# Changing an antibody Fv against a ribosome hibernation promoting factor

An arginine projects from a strand of the ribosome hibernation promoting factor of a candidate division KSB1 bacterium, and the starting antibody Fv surrounded it with aromatic and acidic side chains. All structures and binding outcomes here came from computational prediction, with nothing measured experimentally.

Target: MRISFTARHFKPSDRLKEYATSEVARLKKYYDDFLDVEIILDYVRQSQLAELVVKVYGQSLAVEEQSEDMYKSINLAVGKLERKLLKYKEKMRQFEKERIVENIETESEIE

Starting Fv: VH: QVQLVQSGAEVKKPGASVKVSCKASGYTFTDAYMHWVRQAPGQGLEWIGEFFAKVDRANYNEKFKSKATMTVDTSTNTAYMELSSLRSEDTAVYYCASELYTEDDWESYYWGQGTLVTVSS VL: DIQMTQSPSSLSASVGDRVTITCSASSSVGFLYWYQQKPGKAPKLLIYDASNLQSGVPSRFSGSGSGTDYTFTISSLQPEDIATYYCQQESRRTATFGQGTKVEIK

In silico complex, binder last:
């Protein structure tokens, strides 16, 4: 798992960066070796935005959450991404099974 | 040193399209938001949109959503903006600007030199 | 869309005068910037986040405000300050410029 961190419109503390990275790192159990997660934090006057963008199986998944507290926004975004990753992991297992069957049929036709 | 070099001036007829380029150097291209801004002769600045190459995402001013298309080529560190269905009121200088964060200033903007697009019959 | 209204549209002042430009938003903005643009040149950022002076910008420039009302001040106008000044707001992946204020020397 590769995790990168971007803060827009504010200077992030080391503690905030460590918290965000640590929370995202808990997701490695789903896509350990192929997961690139981009953490994008943005602070606008009345809204603290946390966005997570991940590339998996050649597709991009993105979630965002906002609240009055950046730590809360990060926590909510990580929970949302966890649910999406679980659904995609189940769909990709099914897609992989169908692709293997399709390839076997194609190779038989060609010989 | 941060540098943004834009393509040269263009003269187009109404209904045509144009693609302006903006080549970036001196920073990590994918770490910055790239903005596009236009200025018609004698007029003020208009924000067209922004592109964040790290996640391949564009955000457009609603006024320009059907007019402008922003793309990037990360292999050449070049941003592009295509304008479609050109009209005379699209005559303007088009700027790219890179939003960066440095040790001295938490937020900085570096601008290209501008590209004049002239639309005339 | 947040509309930005600058006031005045133009002004003439003498060297040494205090110059004040205001920018009003139709609703609360996220970030507020002030730019200087000299004729034939690209804009130059002077102030970010309403009041933070960019490195290398003279201390006679300042900004203040919050919410919907923002002020830009040149404490002592200099000949090299002849330019058009723009405010810009940025809120949740959108941005809007004010219409600009042209500053001239009498």
């Amino acid at each position: 798992m590769r995790i990168s961190f971007t803060a827009r419109h504010f200077k992030p503390s080391d503690r905030l960066k460590e918290y965000a990275t640590s929370e995202v790192a808990r997701l490695k159990k789903y896509y350990d070796d192929f997961l690139d997660v981009e953490i994008i934090l943005d602070y606008v006057r009345q809204s603290q935005l946390a966005e997570l963008v991940v590339k998996v199986y050649g597709q991009s998944l993105a979630v965002e959450e906002q609240s009055e507290d950046m730590y809360k926004s990060i926590n909510l975004a990580v929970g949302k991404l966890e649910r999406k990753l679980l659904k995609y992991k189940e769909k990709m297992r099914q897609f992989e099974k169908e692709r293997i069957v399709e390839n076997i049929e194609t190779e038989s036709e060609i010989e | 040193q941060v540098q943004l070099v834009q393509s040269g001036a263009e003269v187009k007829k109404p209904g045509a399209s144009v693609k302006v380029s903006c080549k970036a150097s001196g920073y990590t291209f994918t770490d910055a938001y790239m903005h596009w801004v236009r200025q018609a002769p004698g007029q003020g600045l208009e924000w067209i949109g922004e592109f964040f190459a790290k996640v391949d995402r564009a955000n457009y001013n609603e006024k320009f959503k059907s007019k402008a298309t922003m793309t990037v080529d990360t292999s050449t560190n070049t941003a592009y903006m295509e304008l479609s269905s050109l009209r005379s009121e699209d005559t303007a200088v088009y700027y790219c600007a890179s939003e960066l964060y440095t040790e001295d200033d938490w937020e900085s903007y570096y601008w290209g030199q501008g590209t004049l697009v002239t639309v005339s019959s | 869309d947040i509309q930005m209204t600058q006031s005045p549209s133009s002004l003439s002042a003498s060297v040494g005068d205090r110059v004040t430009i205001t920018c009003s938003a139709s609703s609360s903005v996220g970030f507020l910037y002030w730019y200087q643009q000299k004729p034939g040149k690209a804009p130059k950022l002077l102030i970010y986040d309403a009041s933070n002076l960019q490195s290398g910008v003279p201390s006679r420039f300042s900004g203040s405000g919050s919410g919907t009302d923002y002020t830009f001040t040149i404490s002592s106008l200099q000949p090299e300050d002849i330019a058009t000044y723009y405010c810009q707001q940025e809120s949740r992946r959108t941005a809007t410029f004010g219409q600009g204020t042209k500053v001239e020397i009498k």

That arginine is Arg8. Antibody residues are marked HC (heavy chain) or LC (light chain) and numbered sequentially along each chain; unmarked residues belong to the target. Each round was compared with the parent, the best design up to that point.

## Round 1: LC tyrosine 33 to leucine, LC serine 91 to asparagine

LC Tyr33 in CDR-L1 grazed His9, and LC Ser91 in CDR-L3 grazed Val44. Following these changes, the complex was predicted to be more stable, and the variant became the parent. LC Leu33 made no steady contact, LC Asn91 brushed His9 and Val44, and HC Trp106 gained packing against His9. HC Tyr101 lost some contacts, however, leaving the benefit unexplained.

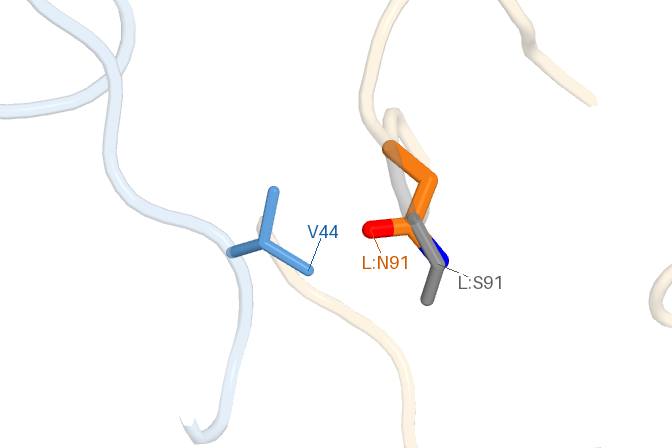
LC serine 91 to asparagine beside Val44, with the old side chain gray, the new orange and the target blue. Throughout, dashed lines are the polar contacts of just the one model drawn; the text follows the consensus of the predictions, so the two can differ.

## Round 2: LC glutamate 90 to asparagine

LC Glu90 in CDR-L3 hydrogen-bonded to His9. The variant's predicted affinity increased, making it the parent. LC Asn90 only brushed Arg8, His9 and Val44. With HC Glu50 and HC Glu99 already near Arg8, another carboxylate may have cost more to bury than it repaid.

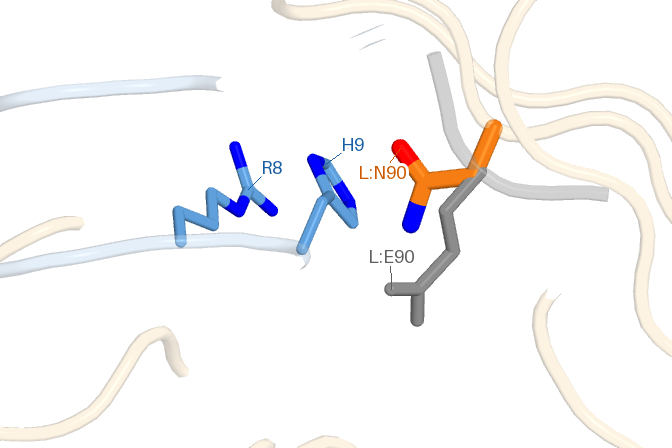
LC glutamate 90 to asparagine, with Arg8 and His9.

## Round 3: HC lysine 54 to isoleucine, LC glycine 30 to methionine

HC Lys54 in CDR-H2 hydrogen-bonded to Thr6 and lay against Glu38; LC Gly30 in CDR-L1 bonded backbone to backbone with Arg45. Modelled binding worsened sharply, and no reliable pose emerged. Isoleucine cannot donate a side-chain hydrogen bond, and methionine may have crowded the backbone pairing.

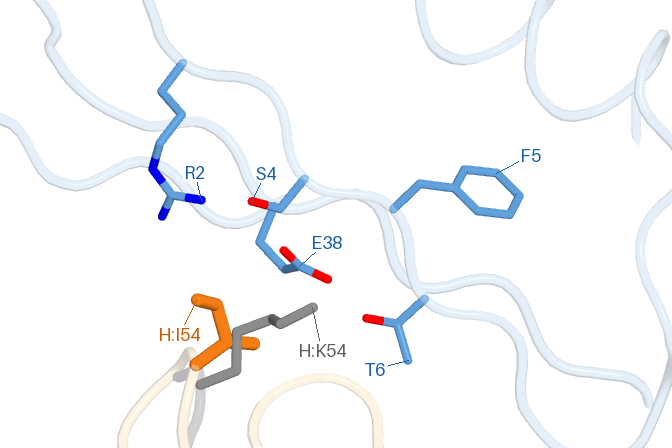
HC lysine 54 to isoleucine, with Ser4, Thr6 and Glu38.

## Round 4: LC serine 28 to aspartate, LC aspartate 49 to serine

Neither LC Ser28 in CDR-L1 nor LC Asp49 in CDR-L2 touched the target steadily. The prediction judged this pair detrimental. LC Asp28 gained a backbone-mediated hydrogen bond to Arg45, while LC Ser49 stayed clear. These contacts did not explain the decline.

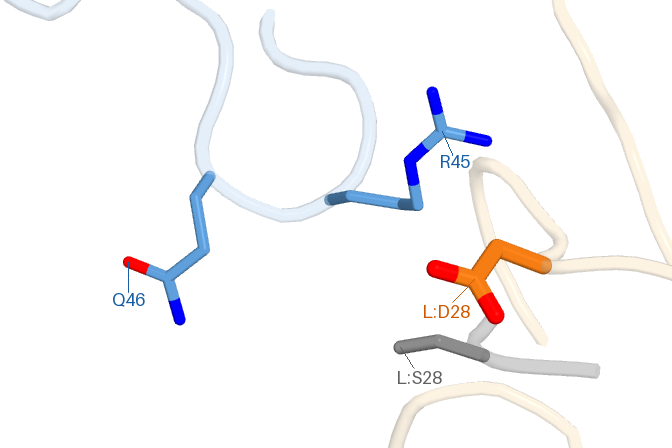
LC serine 28 to aspartate, with Arg45 and Gln46.

## Round 5: LC phenylalanine 31 to leucine

LC Phe31 in CDR-L1 rested on His9. Leucine was expected to leave affinity intact, and the parent was kept. LC Leu31 packed against His9 and Val44, while LC Arg92 reached Asp42 and Ser47. A ring was apparently dispensable here.

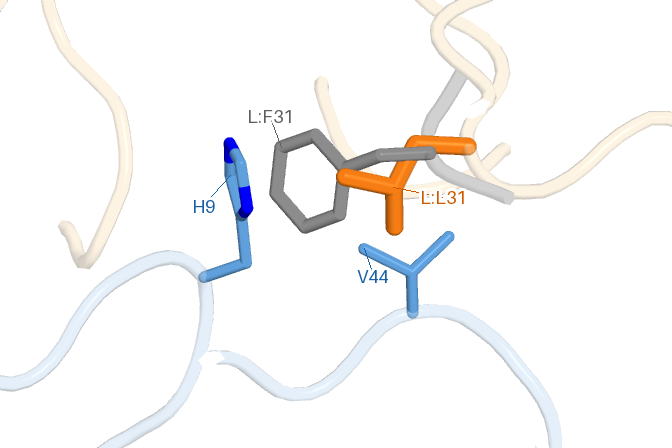
LC phenylalanine 31 to leucine, with His9 and Val44.

## Round 6: HC tyrosine 101 to valine, LC asparagine 91 to serine

HC Tyr101 in CDR-H3 packed against Ala7 and hydrogen-bonded to the backbone of Ala7 and Arg8; LC Asn91 grazed Val44. The modelled complex was about equally stable afterwards, so the parent stayed. HC Val101 leaned on Thr6, HC Glu103 gained a salt bridge to Lys17, and LC Ser91 lost contact. Gains and losses may have cancelled.

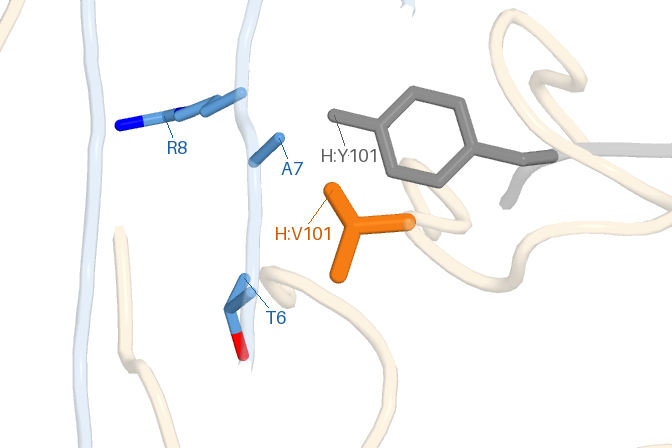
HC tyrosine 101 to valine near Thr6, Ala7 and Arg8, with the old binder laid onto the new pose.

## Round 7: HC glutamate 103 to glutamine, LC phenylalanine 31 to methionine

In the parent, HC Glu103 in CDR-H3 had no steady partner, and LC Phe31 covered His9. Computed affinity decreased for this variant. HC Gln103 remained free and LC Met31 still covered His9, so the contacts offered no explanation.

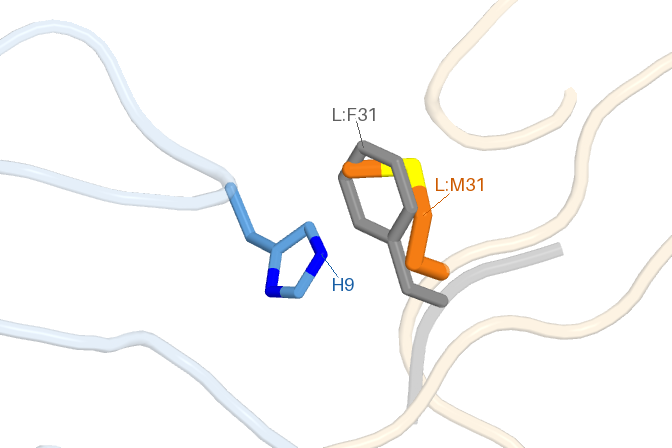
LC phenylalanine 31 to methionine, with His9.

## Round 8: HC tyrosine 33 to tryptophan, HC phenylalanine 52 to aspartate

HC Tyr33 in CDR-H1 lay against Arg8, and HC Phe52 in CDR-H2 covered Thr6 and Ile40. Predicted binding became far worse, without a dependable pose. Aspartate probably suited the greasy Ile40 surface poorly, and tryptophan may have crowded Arg8.

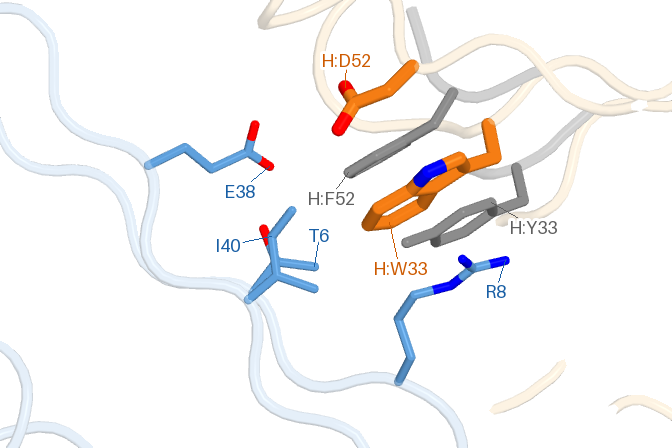
HC tyrosine 33 to tryptophan and HC phenylalanine 52 to aspartate, with Thr6, Arg8, Glu38 and Ile40.

## Round 9: LC phenylalanine 31 to asparagine, LC asparagine 90 to glutamate

LC Phe31 packed against His9, while LC Asn90 lightly touched Arg8, His9 and Val44. The computed verdict was strongly detrimental. LC Asn31 only skimmed His9, and LC Glu90 regained its hydrogen bond there. Restoring the acid undid round 2, and losing hydrophobic cover plausibly added to the cost.

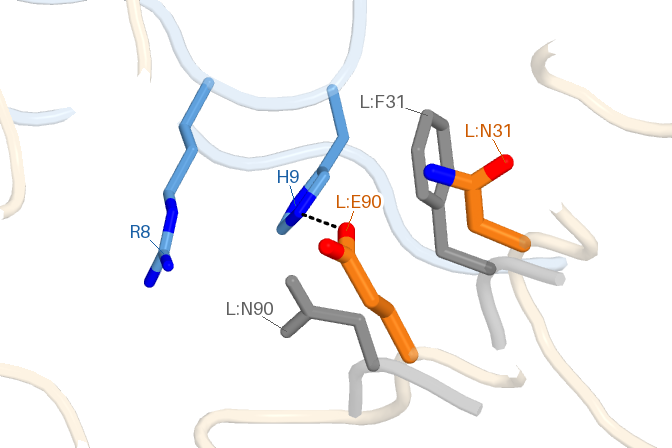
LC asparagine 90 to glutamate and LC phenylalanine 31 to asparagine, with Arg8 and His9.

## Round 10: HC tyrosine 101 to valine, LC phenylalanine 31 to tyrosine

HC Tyr101 contacted Ala7 and the Arg8 backbone, and LC Phe31 sat on His9. Together the changes were expected to raise affinity, and both entered the parent. HC Val101 packed against Thr6 and Arg8, LC Tyr31 retained His9, and HC Glu103 came close to the like-charged Asp14. Valine may have fitted the strand snugly, but its round 6 pairing brought no gain, so neither change could take sole credit.

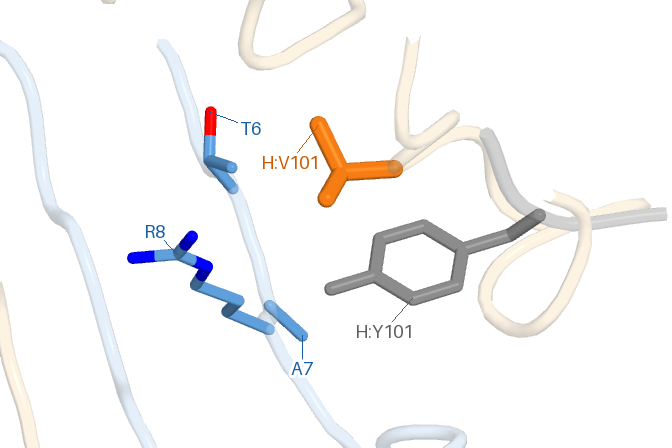
HC tyrosine 101 to valine near Thr6, Ala7 and Arg8, with the old binder superposed on the new pose.

## Round 11: HC tryptophan 106 to phenylalanine, LC glycine 30 to aspartate

HC Trp106 in CDR-H3 spanned the loop residues His9, Phe10 and Lys11; LC Gly30 paired with the Arg45 backbone. Following these changes, the predicted complex was less stable. HC Phe106 no longer reached Lys11, LC Asp30 traded Arg45 for Val44, and LC Asp49 lost a hydrogen bond to Arg45. A looser hold on either loop could have been responsible.

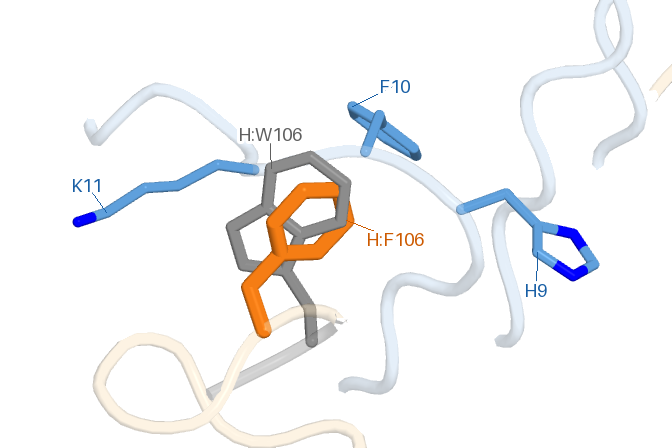
HC tryptophan 106 to phenylalanine, with His9, Phe10 and Lys11.

## Round 12: HC tyrosine 33 to valine, HC glutamate 50 to glycine

HC Tyr33 flanked Arg8, and HC Glu50 in CDR-H2 formed a salt bridge with it. Predicted affinity fell steeply, and the pose became uncertain. Removing both ring and countercharge probably dismantled the arginine's pocket.

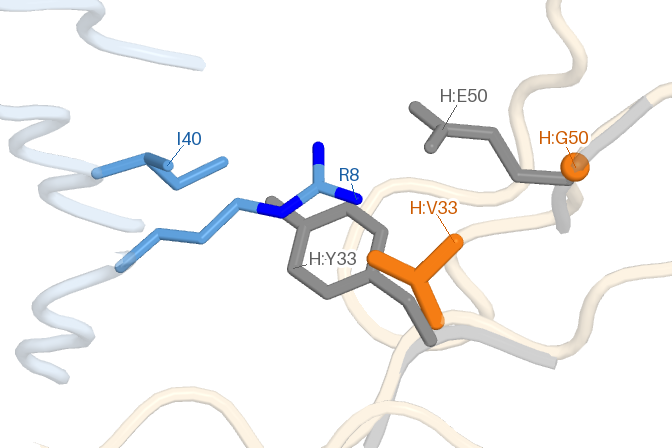
HC tyrosine 33 to valine and HC glutamate 50 to glycine near Arg8 and Ile40, with the variant laid onto the earlier pose.

## Round 13: LC alanine 50 to serine

LC Ala50 in CDR-L2 just reached Arg45. Modelled binding worsened with serine. LC Ser50 made no steady contact, and Arg45 lost its bond to LC Gly30 and its hydrogen bond and salt bridge with LC Asp49. The added hydroxyl seemed to unsettle neighbouring interactions.

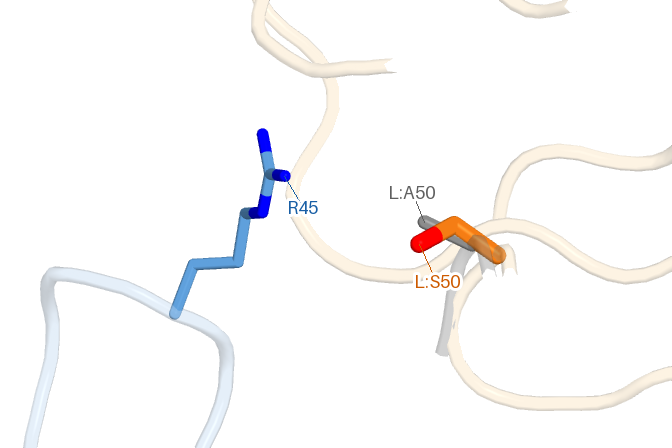
LC alanine 50 to serine, with Arg45.

## Round 14: HC valine 55 to isoleucine, HC tryptophan 106 to tyrosine

HC Val55 in CDR-H2 sat against Glu38, Ile40 and Val53, while HC Trp106 covered His9 through Lys11. The prediction rated the pair inconsequential, and the parent stayed. HC Ile55 kept the same partners, and HC Tyr106 held Phe10 and Lys11. Similar chemistry apparently preserved enough packing.

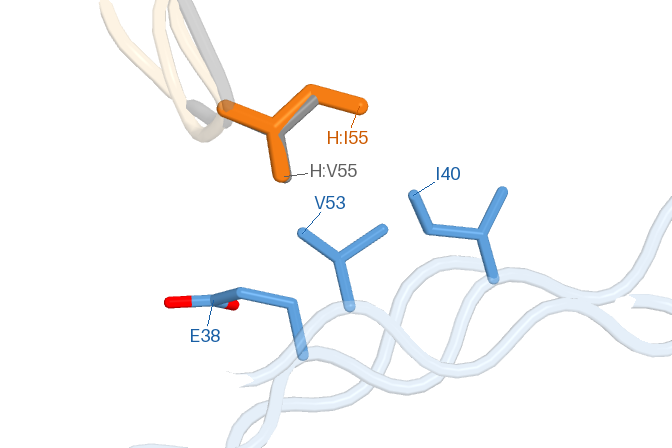
HC valine 55 to isoleucine, with Glu38, Ile40 and Val53.

## Round 15: HC tyrosine 33 to glutamine, LC tyrosine 31 to phenylalanine

HC Tyr33 rested on Arg8, and LC Tyr31 on His9. These changes were expected to lower affinity greatly. HC Gln33 packed against and hydrogen-bonded to Arg8, and LC Phe31 touched His9 and Val44, but HC Phe52 and HC Val101 lost packing. Since earlier parents carried LC Phe31, the missing HC ring was the likelier cause.

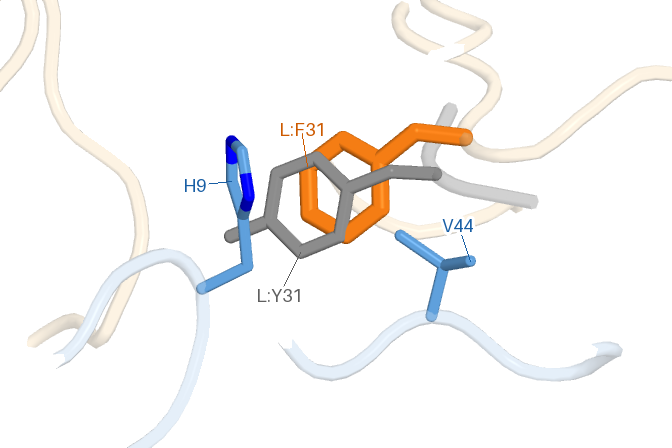
LC tyrosine 31 to phenylalanine, with His9 and Val44.

## Round 16: HC arginine 57 to asparagine, HC glutamate 103 to lysine

HC Arg57 in CDR-H2 formed a salt bridge with Glu51; HC Glu103 formed one with the helix residue Lys17, near Asp14. Following the changes, the modelled complex was far less stable, with no trustworthy pose. Asparagine could not balance Glu51's charge, and lysine may have repelled Lys17.

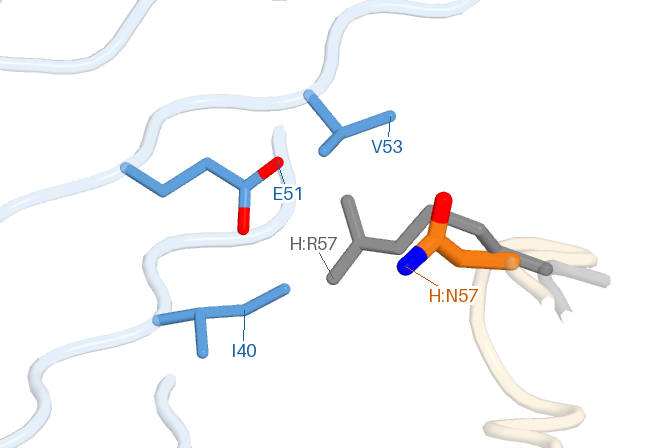
HC arginine 57 to asparagine near Ile40, Glu51 and Val53, with the variant laid onto the earlier pose.

## Round 17: HC arginine 57 to tyrosine, HC valine 101 to serine

HC Arg57 paired with Glu51, and HC Val101 packed against Thr6 and Arg8. The variant's computed affinity decreased. HC Tyr57 found no steady partner, HC Ser101 only grazed Ala7, and LC Arg93 lost Glu51 and Glu64. New contacts from LC Arg92 to Asp42 and Val44 apparently could not compensate.

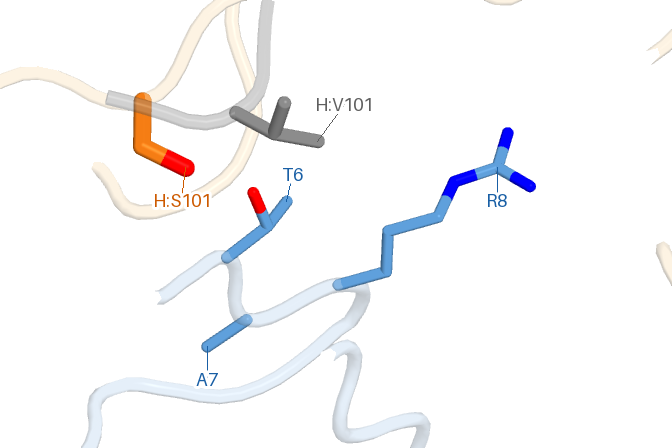
HC valine 101 to serine, with Thr6, Ala7 and Arg8.

## Round 18: HC phenylalanine 52 to threonine, HC arginine 57 to glycine

HC Phe52 covered Thr6 and Ile40, and HC Arg57 countered Glu51. Predicted binding worsened drastically. Neither replacement touched the target steadily, probably leaving CDR-H2 short of both packing and charge pairing.

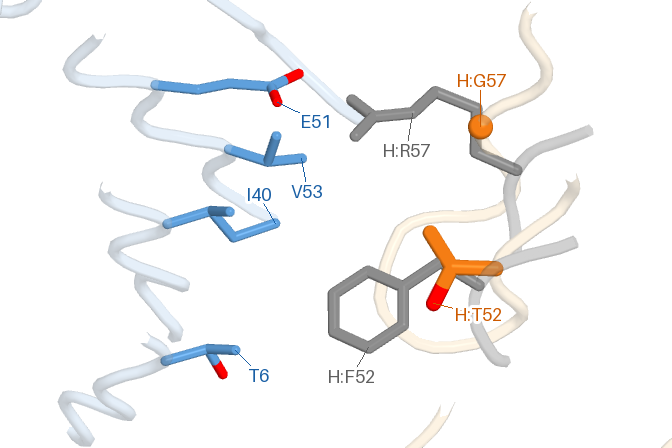
HC phenylalanine 52 to threonine and HC arginine 57 to glycine, with Thr6, Ile40, Glu51 and Val53.

## The resulting design and the target's preferences

The round 10 variant was the overall best, with a confidently modelled interface and far better predicted binding than the start. It carried HC Val101 and LC Tyr31, Leu33, Asn90 and Asn91.

Final Fv: VH: QVQLVQSGAEVKKPGASVKVSCKASGYTFTDAYMHWVRQAPGQGLEWIGEFFAKVDRANYNEKFKSKATMTVDTSTNTAYMELSSLRSEDTAVYYCASELVTEDDWESYYWGQGTLVTVSS VL: DIQMTQSPSSLSASVGDRVTITCSASSSVGYLLWYQQKPGKAPKLLIYDASNLQSGVPSRFSGSGSGTDYTFTISSLQPEDIATYYCQQNNRRTATFGQGTKVEIK

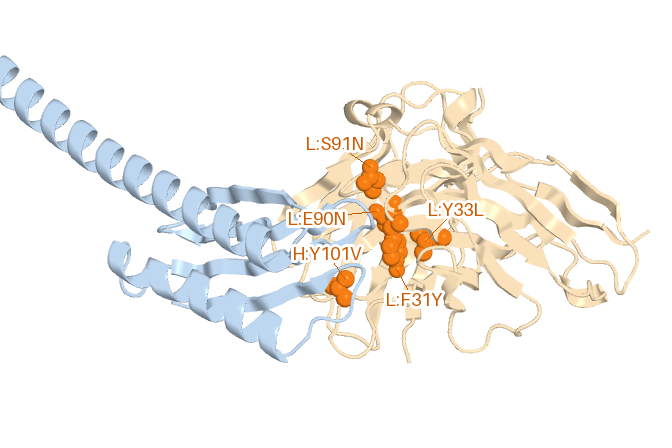
The final complex, with the target pale blue, the binder pale orange and changed side chains as orange spheres.

The predictions favored enclosing Arg8 with HC Tyr33, Glu50 and Glu99, with neutral asparagine at LC 90. On the neighbouring strands, they favored hydrophobic HC Phe52 and valine or isoleucine at HC 55 over Ile40, HC Lys54 beside Thr6, and HC Arg57 and LC Arg92 and Arg93 facing Glu51 and Glu64. The His9 loop suited tyrosine, phenylalanine or leucine at LC 31 and tryptophan or tyrosine at HC 106, while Arg45 suited LC Gly30, Asp49 and Ala50.

They disfavored restoring the acid at LC 90, adding a hydroxyl at LC 50, and replacing HC Tyr33, Phe52 or Arg57, although those HC positions were only changed alongside others.